A helical methionine, offering both a flexible nonpolar side chain and a backbone open to hydrogen bonding, marks the site considered here on a putative sterol carrier protein from Brevibacillus. The binder is a nanobody. All structures and binding effects described are inferred by computation, not observed.

Target sequence: MLQELETLADRINQDPSTIEGWLAVYQFDVSGERGGTYQVRFCDNQVQVMEGNSNQAQCTLQLSDTNFAKLLRKQLNPTAAVMLGKIKIKGDITLALQLQRLLA

Starting nanobody: EVQLVESGGGLVQPGGSLRLSCAASGFTSSPVIMAWYRQAPGKGRELVAGIILNRYGAYADSVKGRFTISRDNAKNTLYLQMNSLRPEDTAVYYCAAARMRGFTYTADRHWGQGTLVTVSS

Co-folded model of the target and the binder:
Amino acid sequence: MLQELETLADRINQDPSTIEGWLAVYQFDVSGERGGTYQVRFCDNQVQVMEGNSNQAQCTLQLSDTNFAKLLRKQLNPTAAVMLGKIKIKGDITLALQLQRLLA
Amino acid sequence: EVQLVESGGGLVQPGGSLRLSCAASGFTSSPVIMAWYRQAPGKGRELVAGIILNRYGAYADSVKGRFTISRDNAKNTLYLQMNSLRPEDTAVYYCAAARMRGFTYTADRHWGQGTLVTVSS
Repeated sequence: MLQELETLADRINQDPSTIEGWLAVYQFDVSGERGGTYQVRFCDNQVQVMEGNSNQAQCTLQLSDTNFAKLLRKQLNPTAAVMLGKIKIKGDITLALQLQRLLA
Repeated sequence: EVQLVESGGGLVQPGGSLRLSCAASGFTSSPVIMAWYRQAPGKGRELVAGIILNRYGAYADSVKGRFTISRDNAKNTLYLQMNSLRPEDTAVYYCAAARMRGFTYTADRHWGQGTLVTVSS
């Protein structure tokens, strides 16, 4: 899962106009055999991917490894996923909705 | 205390239209998420359409382009405009709403009693 997330981050960092002005730390608690805890930081028009939970996140998304893979591949609508119970959101829901601009 | 009341169901011919309404009351604060689900005979309940903060919408692939979800936040009322109805749209349609105050949608979700939509010749 980490490599897919890093690939997305590298793509965004090559043309960061889509994240201009973003300032947030997201946490992804991914369950399953391919799961893990990941943090994604948006700051200074850059995306940084980190493994673990060493930073305080303003928004935490909890989902399965299967659903996380679909989300990263744009095969899972984030709004629908919340309504289907496939994503649990803790913290700032406005930040969760802002993430839809990258993944929908 | 919390009540979701659906209305607007009925019998309609294929190709016809219906507009469903869901009046929400008894919430201490306005729901963040409102959605329509449906359950056909012998099947599980499935998401039809949903809306978050009167802005972010999602639709099931089977209804995209035919159904439109909307919400009137002042009245706490959710709508579903259903056009070009097909026999496979026959189901009991349920309204759901949640506040999402840092909790899981499915744990904080409230349901209406449902309204029957029948699409038949």

Numbering is sequential along each chain and follows no antibody scheme. The methionine is the target's Met83. In the starting binder, framework Tyr37 hydrogen-bonds to its backbone, while framework Leu47 and CDR2 Ile52 lie against it. CDR2 also covers the target's Thr79, Ala80 and Leu97, and CDR3 reaches its Val82 and Ile93. Each trial mutates the parent, the best design so far, and mutations carry forward only when they improve on it.

The predicted verdict on G102I, in CDR3, is essentially unchanged binding. The glycine has no steady partner, and isoleucine only grazes the target's Ile89. Binder Phe103 gains a backbone hydrogen bond to that residue while Met100 leaves target Ile93, changes that may offset each other.

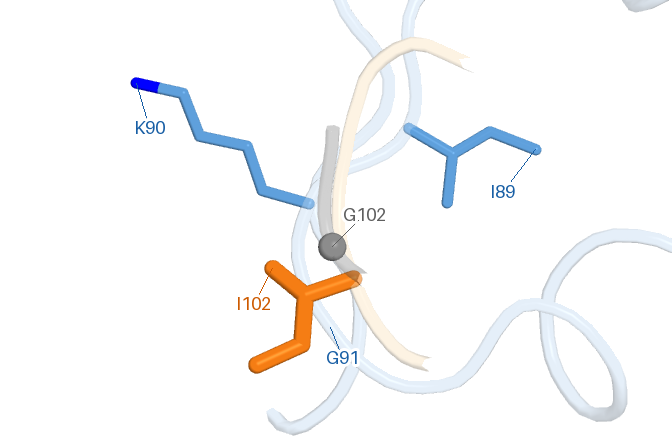
G102I, with the old residue in gray, the new in orange, and target Ile89, Lys90 and Gly91 in blue. In every panel, a dashed line is a polar contact in that particular model; a bond that most other predictions lack is treated as absent in the text.

The Y56V, G102I form of the binder is predicted to grip the target less tightly. No reliable bound structure emerges. Since G102I alone is neutral, suspicion falls on CDR2, where valine may be too short to replace the tyrosine ring against target Leu97.

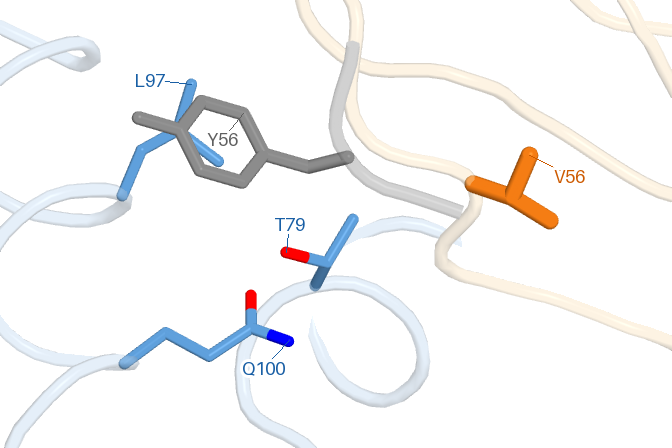
Y56V beside target Thr79, Leu97 and Gln100.

The expected effect of R109V, in CDR3, on affinity is detrimental. The arginine makes only glancing contact with target Met83, and the variant cannot be placed with confidence, so the contacts leave the loss unexplained.

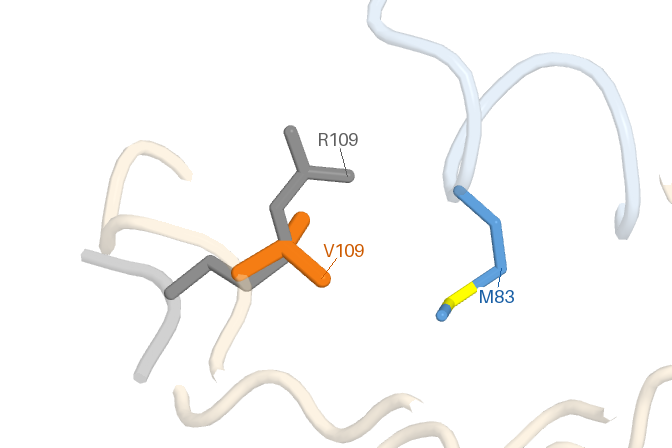
R109V beside target Met83.

With G57S in CDR2 and F103N in CDR3, the computed verdict is improved binding. Where phenylalanine skims target Ile89, asparagine rests on Lys90 and pairs its backbone with that of Gly91. Binder Ser57 touches the target only lightly. Elsewhere, Ala107 meets target Gly85 and Arg109 bonds to the backbone of target Val82, although Ile52 and Met100 lose some packing. A closer fit of CDR3 is a plausible cause, but neither mutation is tested alone. This variant becomes the parent.

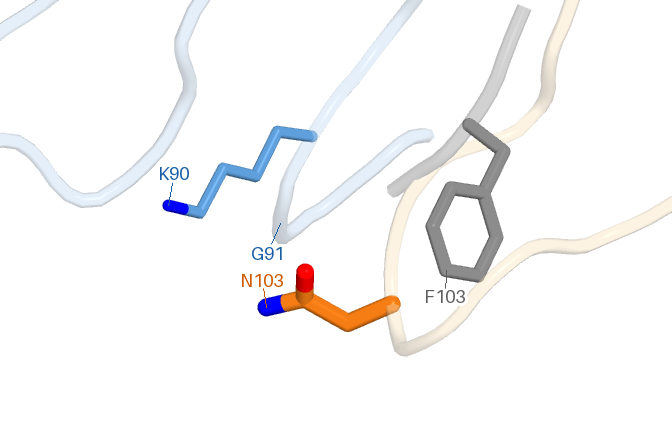
F103N with target Lys90 and Gly91, the old binder laid onto the new pose.

The verdict on R109Y is greatly improved predicted binding. In this parent the CDR3 arginine hydrogen-bonds to the backbone of target Val82 and Met83. Tyrosine keeps only the Met83 bond, and binder Val32, Ile33 and Ala107 lose packing, so the contacts do not account for the gain. A rigid, uncharged ring may suit this nonpolar helix end better than a mobile cation that is costly to strip of water. Tyr109 joins the parent.

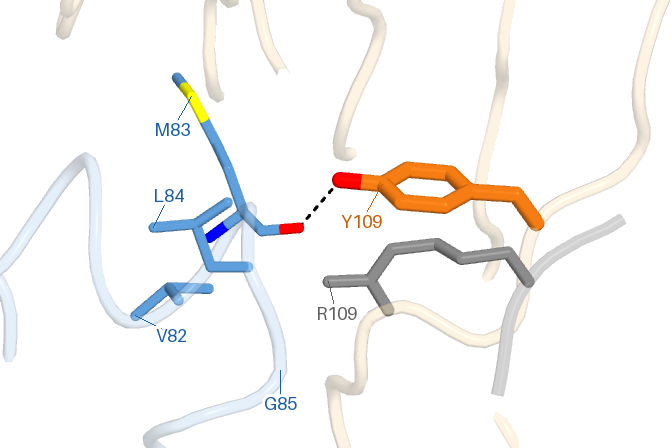
R109Y with target Val82, Met83, Leu84 and Gly85.

The G50D, S57D form is expected to hold the target far less tightly. In the parent, these CDR2 positions lightly touch target Met83 and Thr79, respectively. The variant has no dependable docked arrangement, perhaps because carboxylates are poorly accommodated near a largely nonpolar helix, or because position 50 lacks room for a side chain.

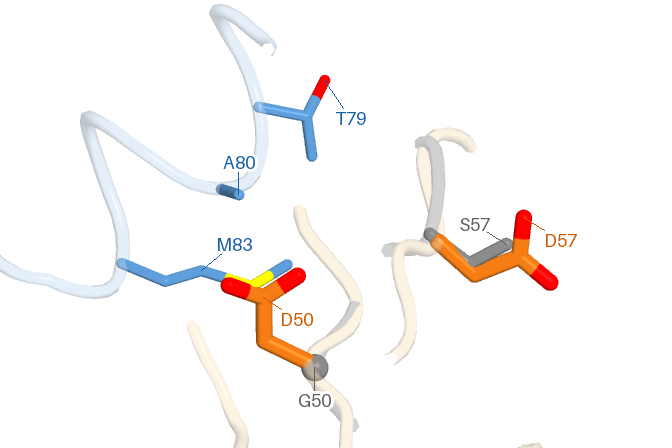
G50D and S57D with target Thr79, Ala80 and Met83, the variant laid onto the parent's pose.

Little effect on affinity is expected from V32Y in CDR1 with N103T in CDR3. The larger Tyr32 turns a faint contact with target Ile93 into real packing, but binder Leu53 loses its hold there, and Thr103 lacks the backbone bond to target Gly91. Gains and losses may cancel.

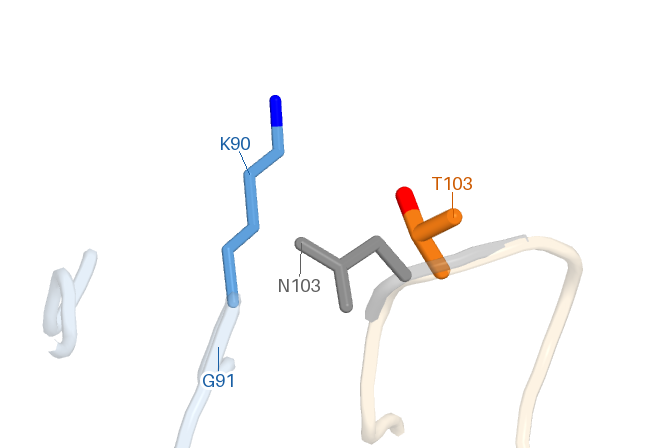
N103T beside target Lys90 and Gly91.

With I52T and N103R in the binder, modelled binding is much worse. Ile52 of CDR2 spans the target's Thr79, Val82, Met83 and Leu97, whereas the smaller, polar threonine keeps only Leu97. In CDR3, Arg103 trades the backbone bond to target Gly91 for a salt bridge with Asp92 and a hydrogen bond to Thr94. The new polar links apparently cannot repay the losses, though the blame cannot be divided between the mutations.

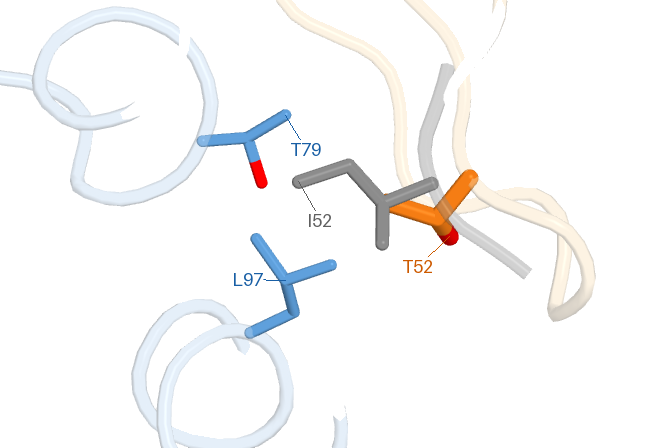
I52T with target Thr79 and Leu97, the old binder laid onto the new pose.

The computed verdict on S57N with A58V, both in CDR2, is reduced binding. Asn57 gives up a light touch on target Thr79, while Val58 meets the same Thr79, Ala80 and Met83 as alanine. The contacts reveal little, though a branched side chain might crowd a space suited to a methyl group.

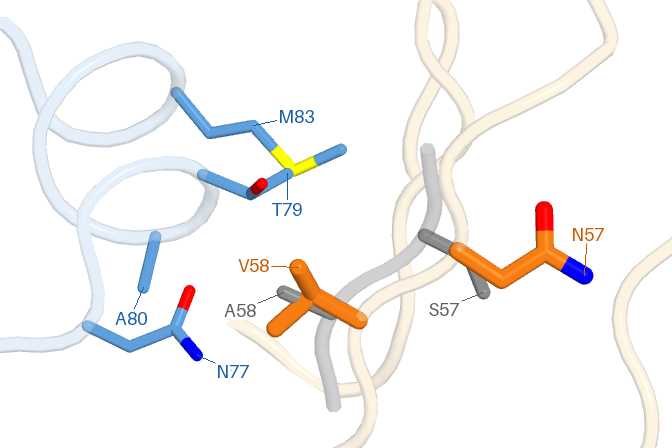
A58V and S57N with target Asn77, Thr79, Ala80 and Met83.

The L53Y, A107G form is predicted to grip less tightly. In CDR2, tyrosine lies against target Ile93 just as leucine does. In CDR3, alanine brushes the target from Val82 to Gly85, but glycine reaches only Gly85. Binder Val32 and Tyr105 actually gain contacts, so the cause is uncertain; a looser loop or an awkward ring could be responsible.

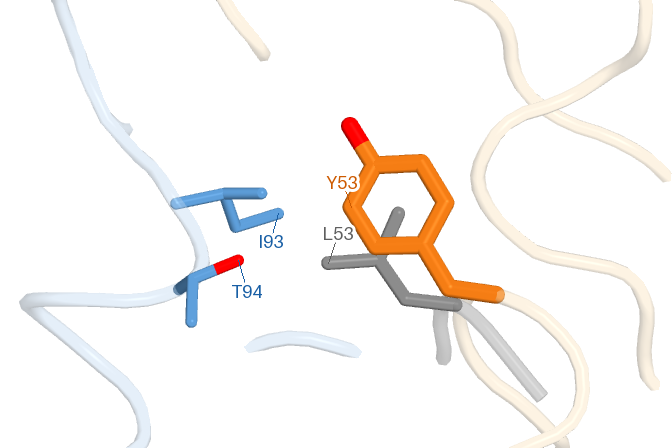
L53Y beside target Ile93 and Thr94.

No appreciable effect on affinity is expected from I51V. Either side chain at this CDR2 position only skirts target Met83, so the deleted carbon probably does little at the interface.

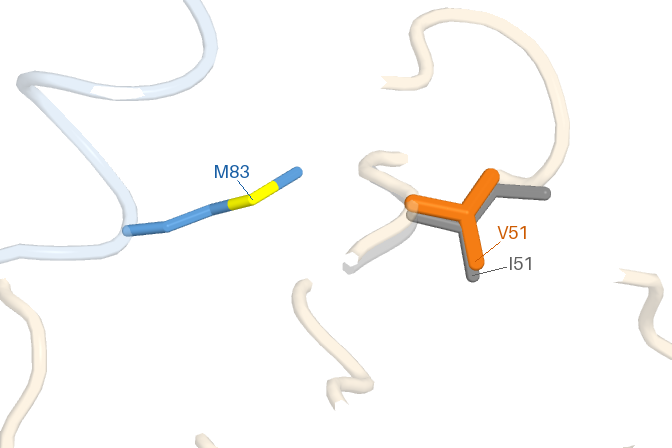
I51V beside target Met83.

With Y105F in CDR3, predicted binding holds steady. Phenylalanine preserves the backbone pairing with target Ile89 and the contact with Ile93, while its other packing shifts from Ile89 to Val82. The hydroxyl appears dispensable.

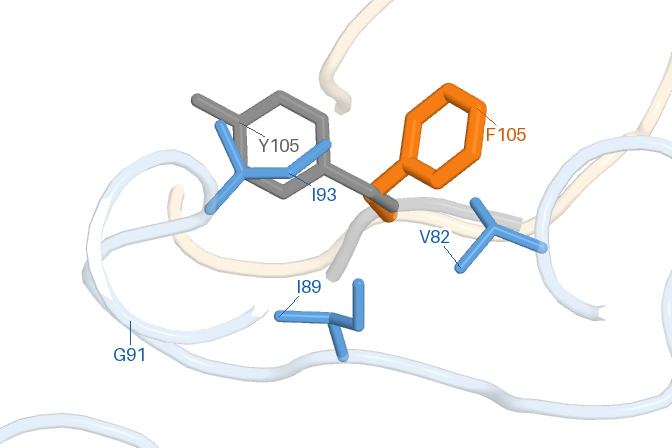
Y105F with target Val82, Ile89, Gly91 and Ile93.

The verdict on A107D, also in CDR3, is sharply reduced computed binding. Alanine sits lightly against the end of the target's Met83 helix, whereas aspartate forms a salt bridge with its Lys88. Meanwhile binder Tyr105 loses both its backbone bond to target Ile89 and its packing against Ile93. The charge pair seems to come at the price of pulling the loop out of register.

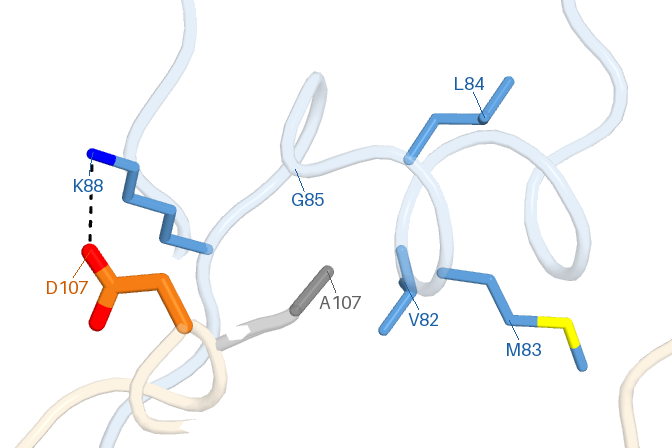
A107D with target Val82, Met83, Leu84, Gly85 and Lys88.

The L53Y, Y109L form is modelled as holding the target far more weakly. Tyr53 again retains target Ile93, but Leu109, whose side chain cannot hydrogen-bond, loses the Met83 backbone and finds no steady partner. Binder Ile52 and Ala58 also shed packing on that helix. The fall exceeds that of the earlier L53Y pairing, which suggests that losing Tyr109 is costly.

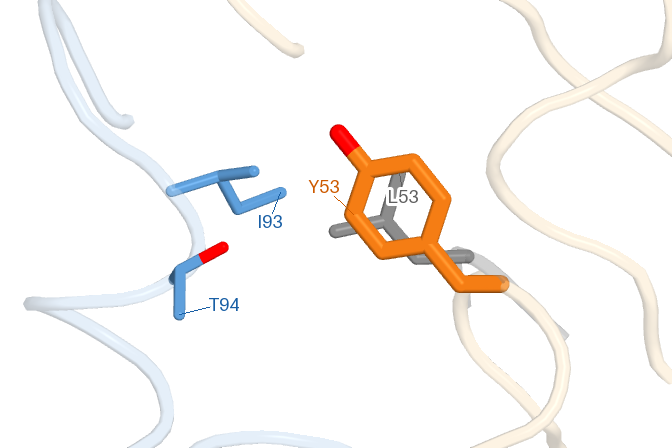
L53Y with target Ile93 and Thr94.

The expected effect of T104H with Y105F on affinity is negligible. Histidine leans on target Lys90 as threonine does, and Phe105 again keeps the backbone bond to target Ile89. This stretch of CDR3 seems tolerant while its main-chain pairing survives.

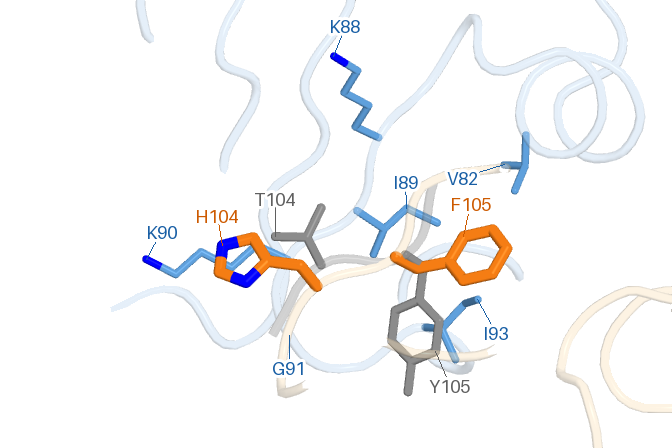
Y105F and T104H with target Val82, Lys88, Ile89, Lys90, Gly91 and Ile93.

With I52L and Y109R, predicted binding worsens greatly. Leucine keeps the target's Thr79 and Leu97 but misses Val82 and Met83, hinting that the shape of this CDR2 side chain matters. Arg109 still bonds to the target's Met83 backbone, yet arginine has already ranked far below tyrosine here, so that reversal alone could explain the result.

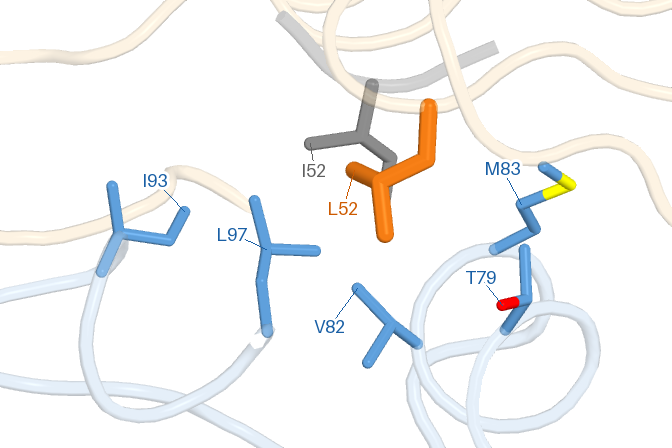
I52L with target Thr79, Val82, Met83, Ile93 and Leu97.

The modelled verdict on T104V is roughly unchanged binding. Valine, nearly the same shape as this CDR3 threonine, retains target Lys90 and adds contact with Lys88. Neither the hydroxyl nor the extra packing appears to count for much.

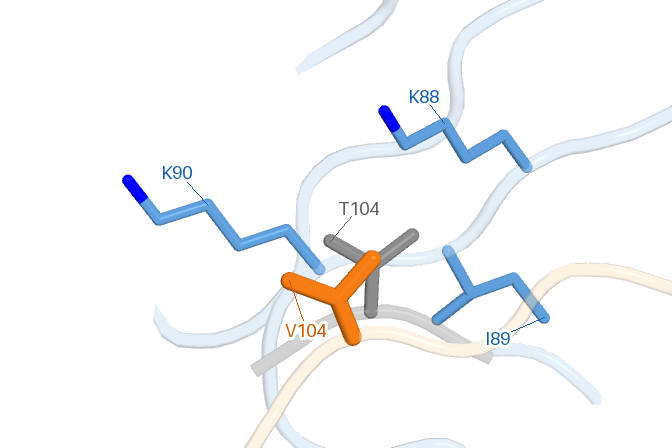
T104V with target Lys88, Ile89 and Lys90.

The S57Q form is predicted to grip about as tightly as the parent. Serine and glutamine both merely brush target Thr79, consistent with a position at the rim of the CDR2 contact.

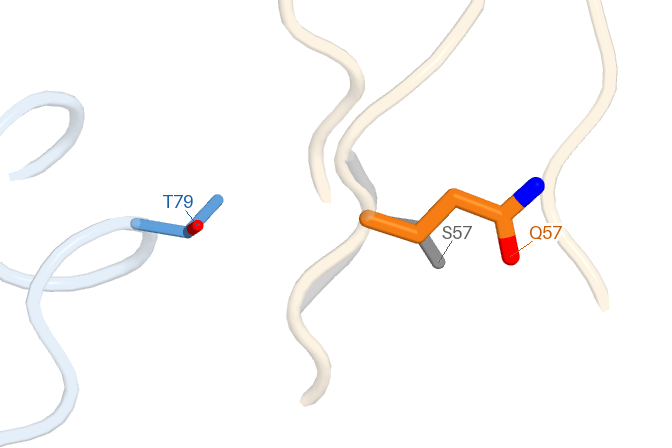
S57Q beside target Thr79.

The expected effect on affinity of I33T in CDR1 with M100K in CDR3 is beneficial. Binder Met100 has no steady partner in the parent, whereas lysine lies along target Ile93 and hydrogen-bonds to the Gly91 backbone. A hydrocarbon stem ending in an amine is well suited to both jobs. Thr33, like isoleucine, stays marginal near target Met83. The contacts point to the lysine, although no variant isolates it. Both mutations are kept.

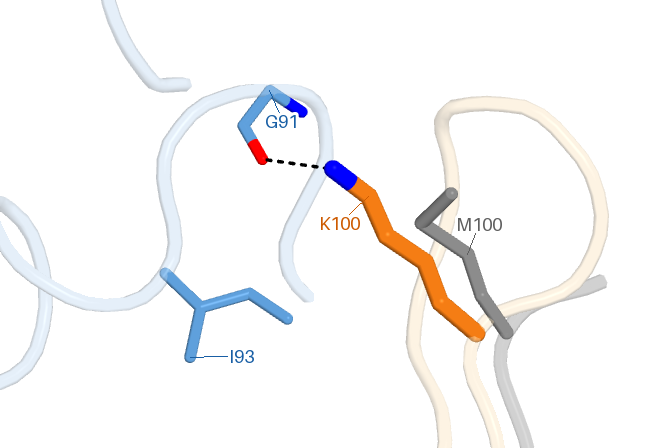
M100K with target Gly91 and Ile93.

The best design of the series carries I33T, G57S, M100K, F103N and R109Y. It ranks far above the start, and its interface is predicted with confidence.

Final nanobody: EVQLVESGGGLVQPGGSLRLSCAASGFTSSPVTMAWYRQAPGKGRELVAGIILNRYSAYADSVKGRFTISRDNAKNTLYLQMNSLRPEDTAVYYCAAARKRGNTYTADYHWGQGTLVTVSS

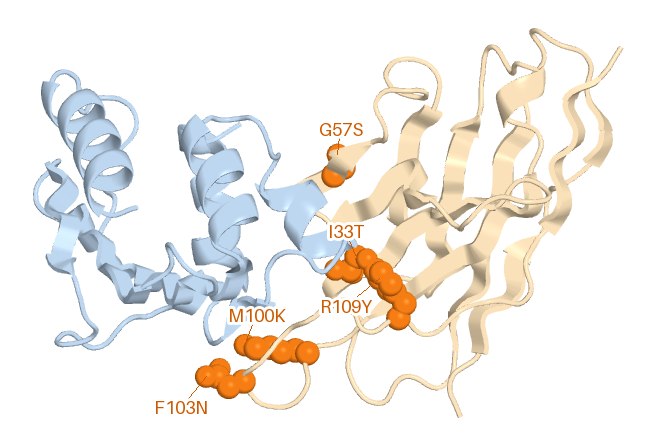
The final complex, with the target in pale blue, the binder in pale orange, and side chains that differ from the start as orange spheres.

The predictions favor a binder that covers the target's nonpolar helical surface and hydrogen-bonds to the backbone around it. Binder Leu47, Ile52 and Ala58 enclose target Met83, while Tyr37 and Tyr109 engage its backbone. Tyrosine at 109 is the clearest single preference. Evidence from paired mutations also supports isoleucine at 52, small residues at 50 and 58, leucine at 53, and an aromatic ring at 56 against target Leu97.

Along the target's strand and adjoining loop, the models favor main-chain pairing from binder Asn103 to target Gly91, and from tyrosine or phenylalanine at 105 to target Ile89, with binder Lys100 reaching across target Ile93 and Gly91. Binder positions 51, 57 and 104 tolerate modest changes. The disfavored designs shrink or reshape the nonpolar core contacts, put an aliphatic residue at 109, bring aspartate near the Met83 helix, or gain a salt bridge at the expense of backbone pairing.